The target is 5-hydroxyisourate hydrolase, and the binder is a nanobody of 112 residues.

Target sequence: MSTLSTHVLDAVSGNPATGMRVEVQSRSQTGADPQTVGSGTTNDDGRVAELVPEGLAPGDYRIVFATGEWFAAQGVTGFYPEVAITFTVDEERHYHVPVLLSPFAFSTYRGS
Starting binder sequence: EVQLVESGGGLVQAGGSLRLSCVASGITISNNDLAWYRQPPGNERDWVATIMGGVTTYADSVKGRFTVSRDNAKNTLYLQMNSLEPEDTATYYCWDYDDKIWGQGTLVTVSS

The predicted pose of the binder on its target:
């Protein structure tokens, strides 16, 4: 079983994005409704260390960041009601899917 | 026992260039998210740039003039500063988001 973490930085200030809700969803190969397999809220460091405590089997997943409500809590108008990133788990390892977030742009990459 | 040590600061004429170094010990920097901050005399510490995995982002005031990079073989974070102006005068610090540690700082003075 694989593990999953994230880290969210506010790319305007360089500070951690604290208090952001994050959800992980599995994808059915048959196109059935996605199933939530884990969730968390970013801590004071902008991190969720273990998003899926039960572990991830091989497959495609979607990590969804509640960016809209986070921007609203900051008093900031942002473009993204949410940010959703689809990724593949195809070997047993730790996956890290971080986000550098601005009101009108974001970046992600596969970390370790 | 994690340490970050900055160097390369000094006196430079406006329009000149400097390259700052931050040597890390007790960690491998390729696995950590890192930043440069600066503190102008008598002012608060301001964010300058962040490197998060292979992705870099910059404060608007330095975009296009400063470049952050790292050398994994030397366990070193760099800040290349071009087209320096008197407003860039500050003590520059490196910051490790993972270990929450600051370096000691290196002073950059840009003369007219």
């Amino acid at each position: 079983m694989s593990t999953l973490s994230t880290h969210v930085l506010d790319a305007v200030s360089g500070n951690p994005a604290t208090g952001m809700r994050v959800e992980v969803q599995s994808r059915s190969q048959t196109g059935a409704d996605p199933q939530t397999v884990g969730s968390g809220t970013t801590n004071d460091d902008g991190r969720v260390a273990e998003l899926v405590p039960e572990g991830l089997a091989p497959g495609d997943y979607r990590i969804v960041f509640a960016t809209g409500e986070w921007f609203a809590a900051q008093g900031v108008t942002g473009f993204y009601p949410e940010v959703a990133i689809t990724f593949t788990v195809d070997e047993e390892r730790h996956y890290h899917v971080p986000v550098l977030l601005s009101p009108f742009a974001f970046s992600t990459y596969r970390g370790s | 026992e994690v340490q970050l040590v900055e160097s390369g600061g000094g006196l430079v004429q406006a329009g000149g260039s400097l390259r700052l170094s931050c040597v890390a010990s007790g960690i491998t920097i390729s696995n950590n998210d890192l930043a440069w901050y600066r503190q102008p005399p008598g002012n608060e510490r301001d964010w300058v740039a962040t490197i998060m995995g292979g992705v870099t982002t910059y404060a608007d005031s330095v975009k296009g003039r400063f470049t952050v990079s790292r050398d994994n073989a030397k366990n070193t974070l760099y800040l290349q500063m071009n087209s320096l102006e008197p407003e860039d005068t500050a003590t520059y610090y490196c910051w490790d988001y993972d270990d929450k540690i600051w370096g000691q700082g290196t002073l950059v003075t840009v003369s007219s």

Every structure and every effect described here comes from computational models, and none has been checked in the laboratory. "The template" means the best design so far, beginning with the starting binder.

Problem: Can G to N at position 54, in CDR2 of the binder, be regarded as beneficial for engagement of the target?

Solution: No, it is predicted to be inconsequential, and the template stays as it was. G54 has no steady contact with the target, and neither does N54. Asparagine brings a polar side chain, but with nothing in reach it probably has little to act on.

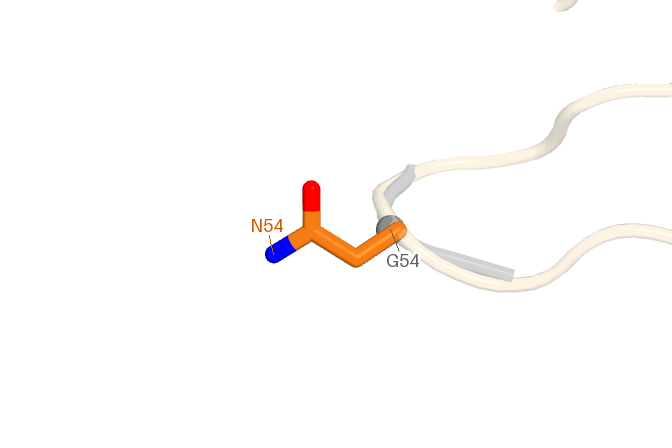
G to N at position 54, with the old side chain in gray and the new one in orange; no target residue is close enough to be drawn. The close-ups each come from a single predicted structure, whose polar contacts are dashed; the discussion ignores those that don't recur across predictions.

Problem: Do D to W at position 33 (CDR1) and T to Q at position 50 (CDR2), made together, impair binding of this binder to the target?

Solution: Yes, binding is predicted to be badly impaired, and the template is kept. In the template, D33 hydrogen-bonds to the target's H7 and forms a salt bridge with its R47, while T50 only grazes L9 and G14. The model cannot place the double mutant with any confidence, so its new contacts are unknown. Tryptophan is much bulkier than aspartate and may fit poorly, but the pair does not show which mutation does the harm.

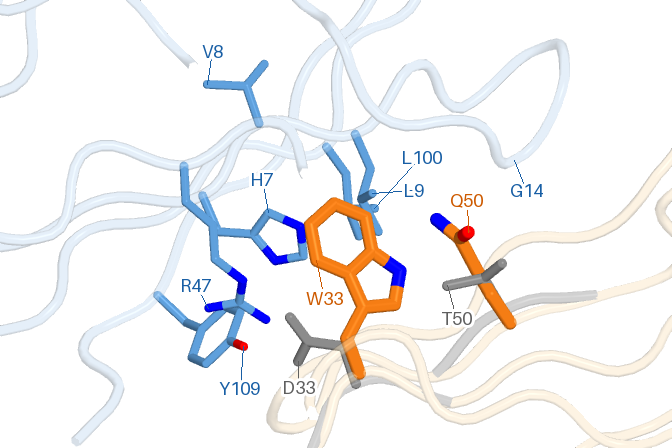
D to W at position 33 and T to Q at position 50, laid onto the earlier design's pose, with target residues including H7, L9, G14 and R47.

Problem: Is binding to the target diminished in the variant with D to L at position 33 and V to I at position 55, in CDR2?

Solution: Yes, it is predicted to be greatly diminished, so the template does not change. D33 again starts with its hydrogen bond to H7 and salt bridge to R47, and V55 packs against the target's L100 and Y109. No reliable pose emerges for the variant. Valine to isoleucine is a small change, whereas aspartate to leucine swaps a charge for a greasy side chain. That makes position 33 the likelier culprit, though nothing here separates the two.

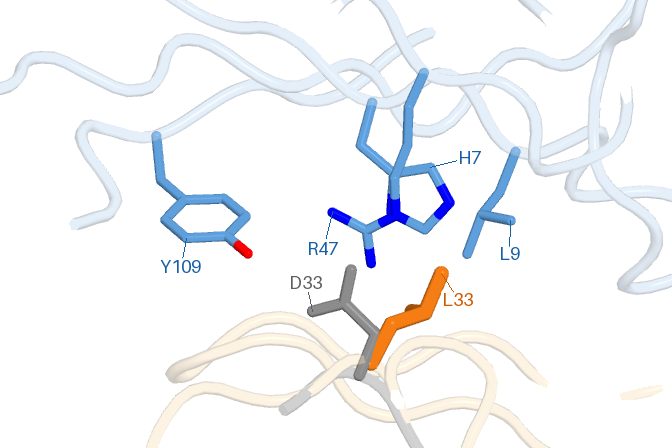
D to L at position 33, laid onto the earlier design's pose, with the target's H7, L9, R47 and Y109.

Problem: Does the variant with D to P at position 33 hold on to the target more tightly?

Solution: Seemingly yes; the predicted gain is large, and P33 enters the template. This happens even though the hydrogen bond to H7 and the salt bridge to R47 both disappear, leaving P33 in only light contact with H7, L9 and R47. Elsewhere, the side chain of the binder's T57 gains a hydrogen bond to the backbone of the target's A11. Proline is unusually rigid, so it may steady CDR1, but the contacts alone do not account for so large a gain.

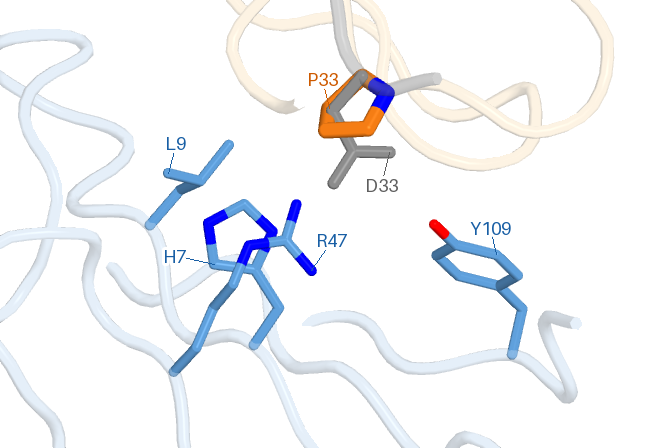
D to P at position 33, with the target's H7, L9, R47 and Y109.

Problem: Can V to M at position 55 be regarded as beneficial for engagement of the target?

Solution: No, it is predicted to be detrimental, and valine stays in the template. Before and after, the CDR2 side chain packs against the target's L100 and S107, so the listed contacts do not explain the loss. One possibility is that methionine, being long and flexible, pays more than valine to settle into one shape.

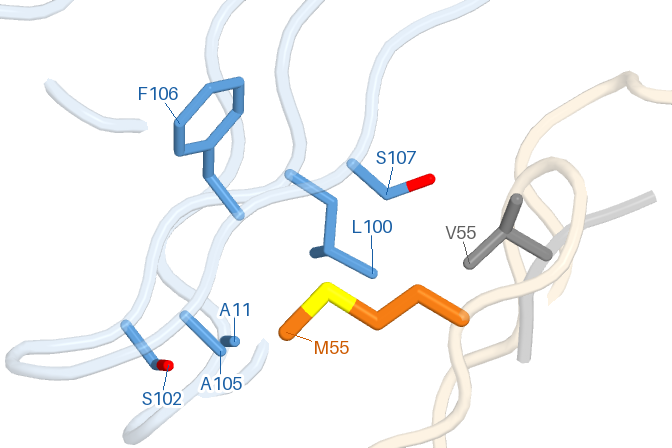
V to M at position 55, with target residues including A11, L100, S102 and S107.

Problem: Do T to V at position 57 (CDR2) and Y to V at position 97 (CDR3), made together, impair binding to the target?

Solution: Yes, the predicted impairment is severe, and the template is retained. T57 packs on A11 and L100 of the target and hydrogen-bonds to the backbone of A11. Y97 packs on L9 and G14, and its side chain hydrogen-bonds to the backbone of G14. The variant has no dependable pose. Valine can make neither side-chain hydrogen bond and has no aromatic ring, so Y97 seems the greater loss, but the trial cannot divide the blame.

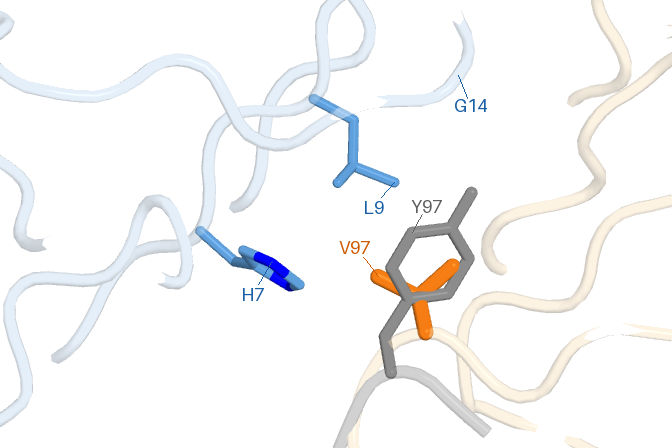
Y to V at position 97, with the target's H7, L9 and G14.

Problem: Is binding to the target diminished in the variant with N to D at position 31 (CDR1) and T to K at position 57?

Solution: Yes, it is predicted to be much diminished, and neither mutation is kept. N31 hydrogen-bonds to the target's S112, while T57 has its contacts with A11 and L100. The model offers no trustworthy pose for the pair. Lysine would put a long, charged chain beside the nonpolar A11 and L100, a plausible mismatch, yet the change at N31 could also contribute.

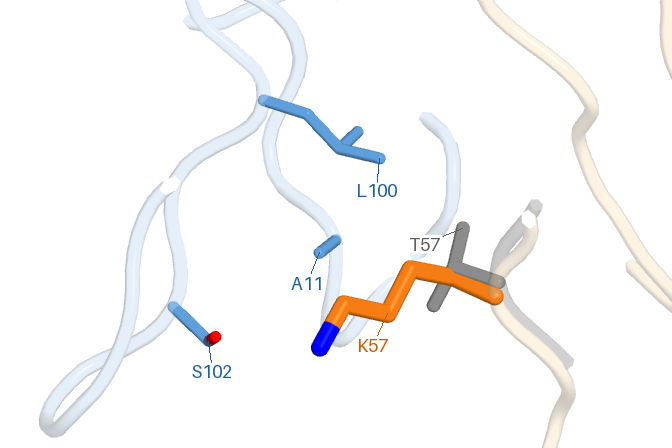
T to K at position 57, with the target's A11, L100 and S102.

Problem: Does the variant with T to I at position 50 and M to T at position 52, both in CDR2, hold on to the target more tightly?

Solution: Seemingly not; its predicted grip loosens greatly, and the template stands. T50 has only slight contact with L9 and G14, but M52 packs across the target's H7, L9, P98, L100 and Y109. The variant cannot be placed confidently. Threonine is shorter and more polar than methionine, so it probably fills this largely nonpolar patch less well. That points towards M52 without proving it.

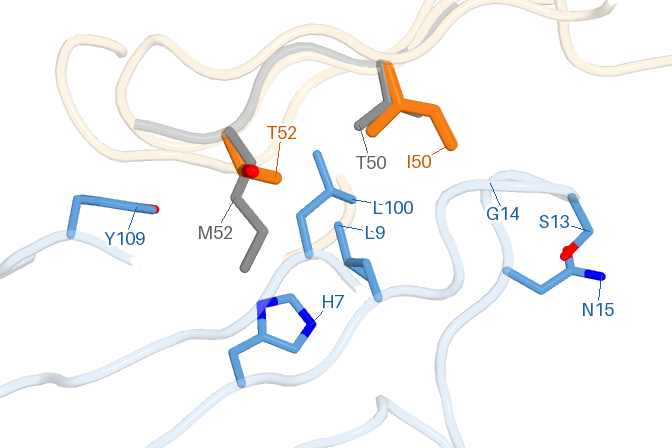
T to I at position 50 and M to T at position 52, laid onto the earlier design's pose, with target residues including H7, L9, G14, L100 and Y109.

Problem: Can T to I at position 57 be regarded as beneficial for engagement of the target?

Solution: No, it is predicted to be detrimental, and threonine remains in the template. I57 still packs on the target's A11 and L100, but the hydrogen bond to the backbone of A11 is gone. Isoleucine is also larger than threonine, and the added bulk may sit less comfortably here.

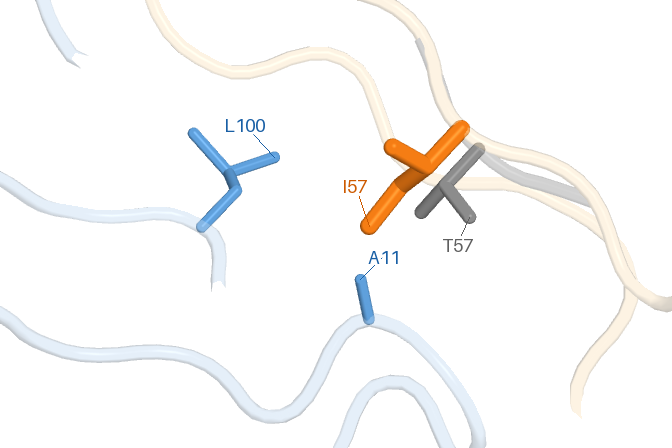
T to I at position 57, with the target's A11 and L100.

Problem: Do G to E at position 53 (CDR2) and Y to L at position 97, made together, impair binding to the target?

Solution: Yes, the model predicts a severe loss, and the template is unchanged. G53 uses its backbone to hydrogen-bond to the target's Y109, while Y97 packs on L9 and G14 and bonds to the backbone of G14. No confident placement is found for the variant. Leucine keeps some greasy bulk but lacks tyrosine's ring and hydroxyl, and glutamate adds a charged side chain where there was none. Either could matter.

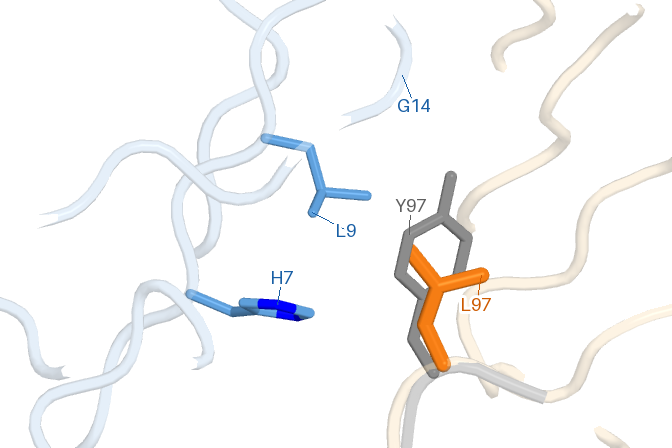
Y to L at position 97, laid onto the earlier design's pose, with the target's H7, L9 and G14.

Problem: Is binding to the target diminished in the variant with Y to Q at position 97?

Solution: Yes, it is predicted to be strongly diminished, and Y97 stays. This mutation stands alone, so the effect belongs to position 97. The tyrosine's packing on L9 and G14 and its bond to the G14 backbone can no longer be counted on, as the variant lacks a reliable pose. Glutamine is polar but has no aromatic ring, which suggests that polarity alone is not enough here.

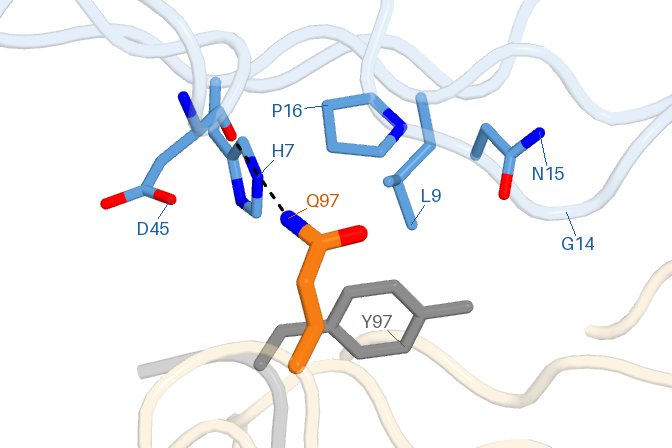
Y to Q at position 97, with target residues including L9, G14, P16 and D45.

Problem: Does the variant with G to N at position 53 hold on to the target more tightly?

Solution: Seemingly not; its predicted grip loosens greatly, and glycine is kept. G53 touches the target through its own backbone, with a hydrogen bond to Y109, and the model has no confident pose once asparagine replaces it. Glycine has no side chain and an unusually free backbone, so any replacement may crowd or constrain this spot.

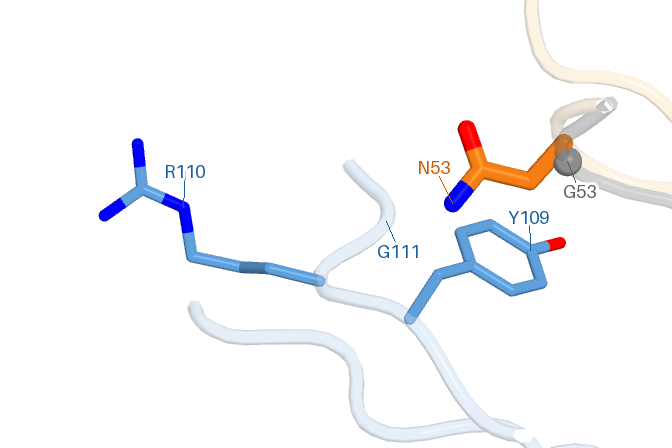
G to N at position 53, laid onto the earlier design's pose, with the target's Y109, R110 and G111.

Problem: Can T to N at position 57 be regarded as beneficial for engagement of the target?

Solution: No, it is predicted to be strongly detrimental, and the template keeps T57. The packing on A11 and L100 and the hydrogen bond to the A11 backbone give way to light contact with L100 and S102. Elsewhere, the binder's Y37 gains a hydrogen bond to the backbone of G14, and M52 trades packing on H7 for V99. Asparagine's polar amide is probably a poor match for the nonpolar A11 and L100.

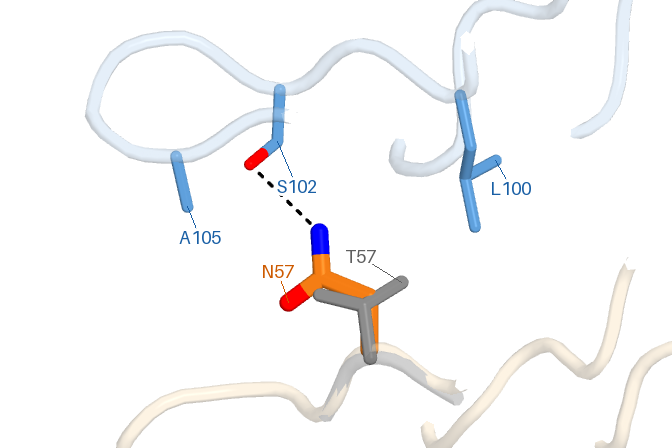
T to N at position 57, with the old binder laid onto the new pose and the target's L100, S102 and A105.

Problem: Do G to P at position 54 and T to A at position 57, made together, impair binding to the target?

Solution: No, they are predicted to improve it, and both join the template. P54 packs on the target's Y109, where G54 made no steady contact. A57 keeps the packing on A11 and L100 but gives up the hydrogen bond to A11. Around them, P33 now packs on H7, V55 reaches Y109, and M52 swaps H7 for V99. The new nonpolar contact at Y109 may help, but the two mutations are not separated.

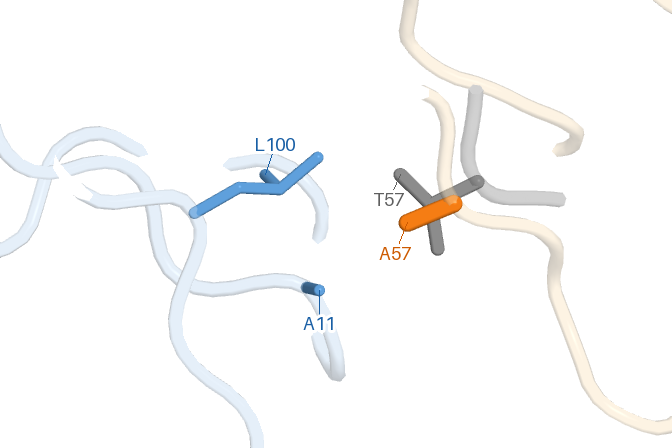
T to A at position 57, with the target's A11 and L100.

Problem: Is binding to the target diminished in the variant with V to F at position 55?

Solution: No, it is predicted to be enhanced, and F55 enters the template. F55 keeps the packing on S107 and Y109 but loses L100. M52 regains H7 and loses P98, while P33 drops its packing on H7 and W47 its packing on A11. The contact list does not grow, so the gain may lie in quality: a broad aromatic ring is a natural partner for the target's Y109.

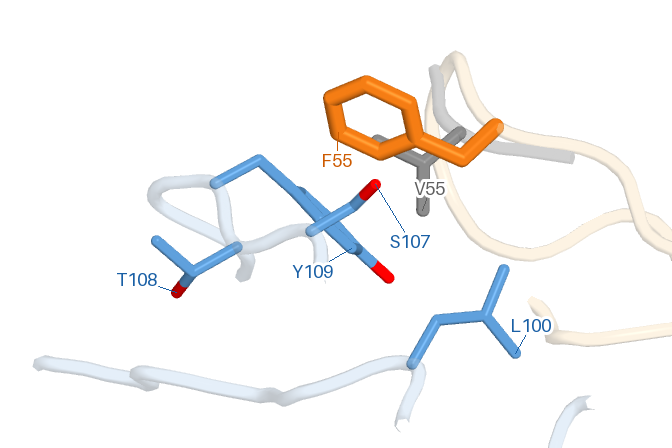
V to F at position 55, with the target's L100, S107, T108 and Y109.

Problem: Does the variant with F to Y at position 55 and Y to F at position 97 hold on to the target more tightly?

Solution: Seemingly not; its predicted grip loosens greatly, and the template keeps F55 and Y97. Y55 holds its packing on S107 and Y109 and adds a hydrogen bond to the backbone of T108. F97 packs on H7, L9 and P16 but loses the bond to the G14 backbone, because phenylalanine has no hydroxyl. That loss is a likely reason, though the paired change at position 55 leaves some doubt.

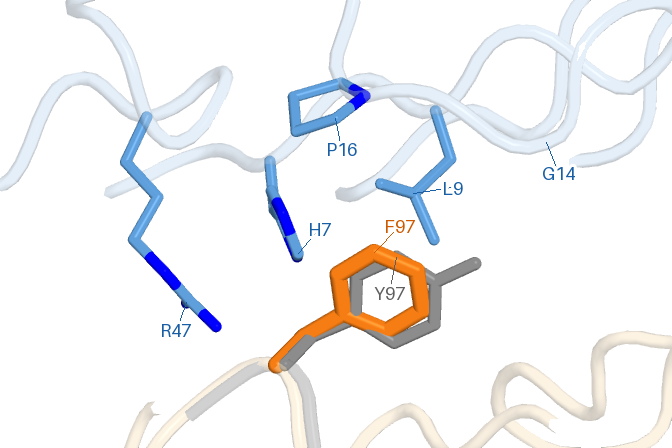
Y to F at position 97, with the target's H7, L9, G14, P16 and R47.

The overall best design carries D33P, G54P, V55F and T57A, and is predicted to bind far better than the starting binder.

Final binder sequence: EVQLVESGGGLVQAGGSLRLSCVASGITISNNPLAWYRQPPGNERDWVATIMGPFTAYADSVKGRFTVSRDNAKNTLYLQMNSLEPEDTATYYCWDYDDKIWGQGTLVTVSS

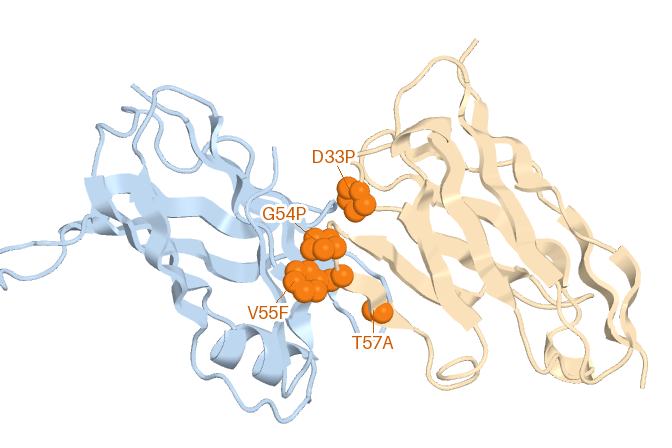
The whole final complex, with the target in pale blue, the binder in pale orange and the side chains that differ from the start as orange spheres.

What does this target want from a binder? The predictions favor a largely nonpolar CDR2 against H7, L9, L100 and Y109. M52 spans much of that patch, and its one replacement, threonine, fares badly, though alongside a change at T50. Position 55 favors phenylalanine over valine, and valine over methionine; tyrosine there is tested only together with a change at Y97. Position 53 should stay glycine: asparagine alone is heavily penalized, and glutamate fails in a pair. At position 54, asparagine changes nothing, while proline appears in a winning pair.

Position 57 favors something small that can rest on A11. Alanine succeeds alongside P54, whereas isoleucine and asparagine lose on their own, so the threonine's hydrogen bond looks dispensable but bulk or a polar amide does not help.

In CDR3, Y97 is the side chain to protect. Glutamine fails alone, and valine, leucine and phenylalanine all fail in pairs, which fits a need for both ring and hydroxyl. In CDR1, proline at position 33 does better than aspartate, so a salt bridge to R47 from there is not essential. D98 still pairs with R47 in the final model, and K100 with D45. Neither is ever varied, nor is W47, which packs on V12, S13 and G14, so keeping all three is the cautious choice rather than a tested lesson.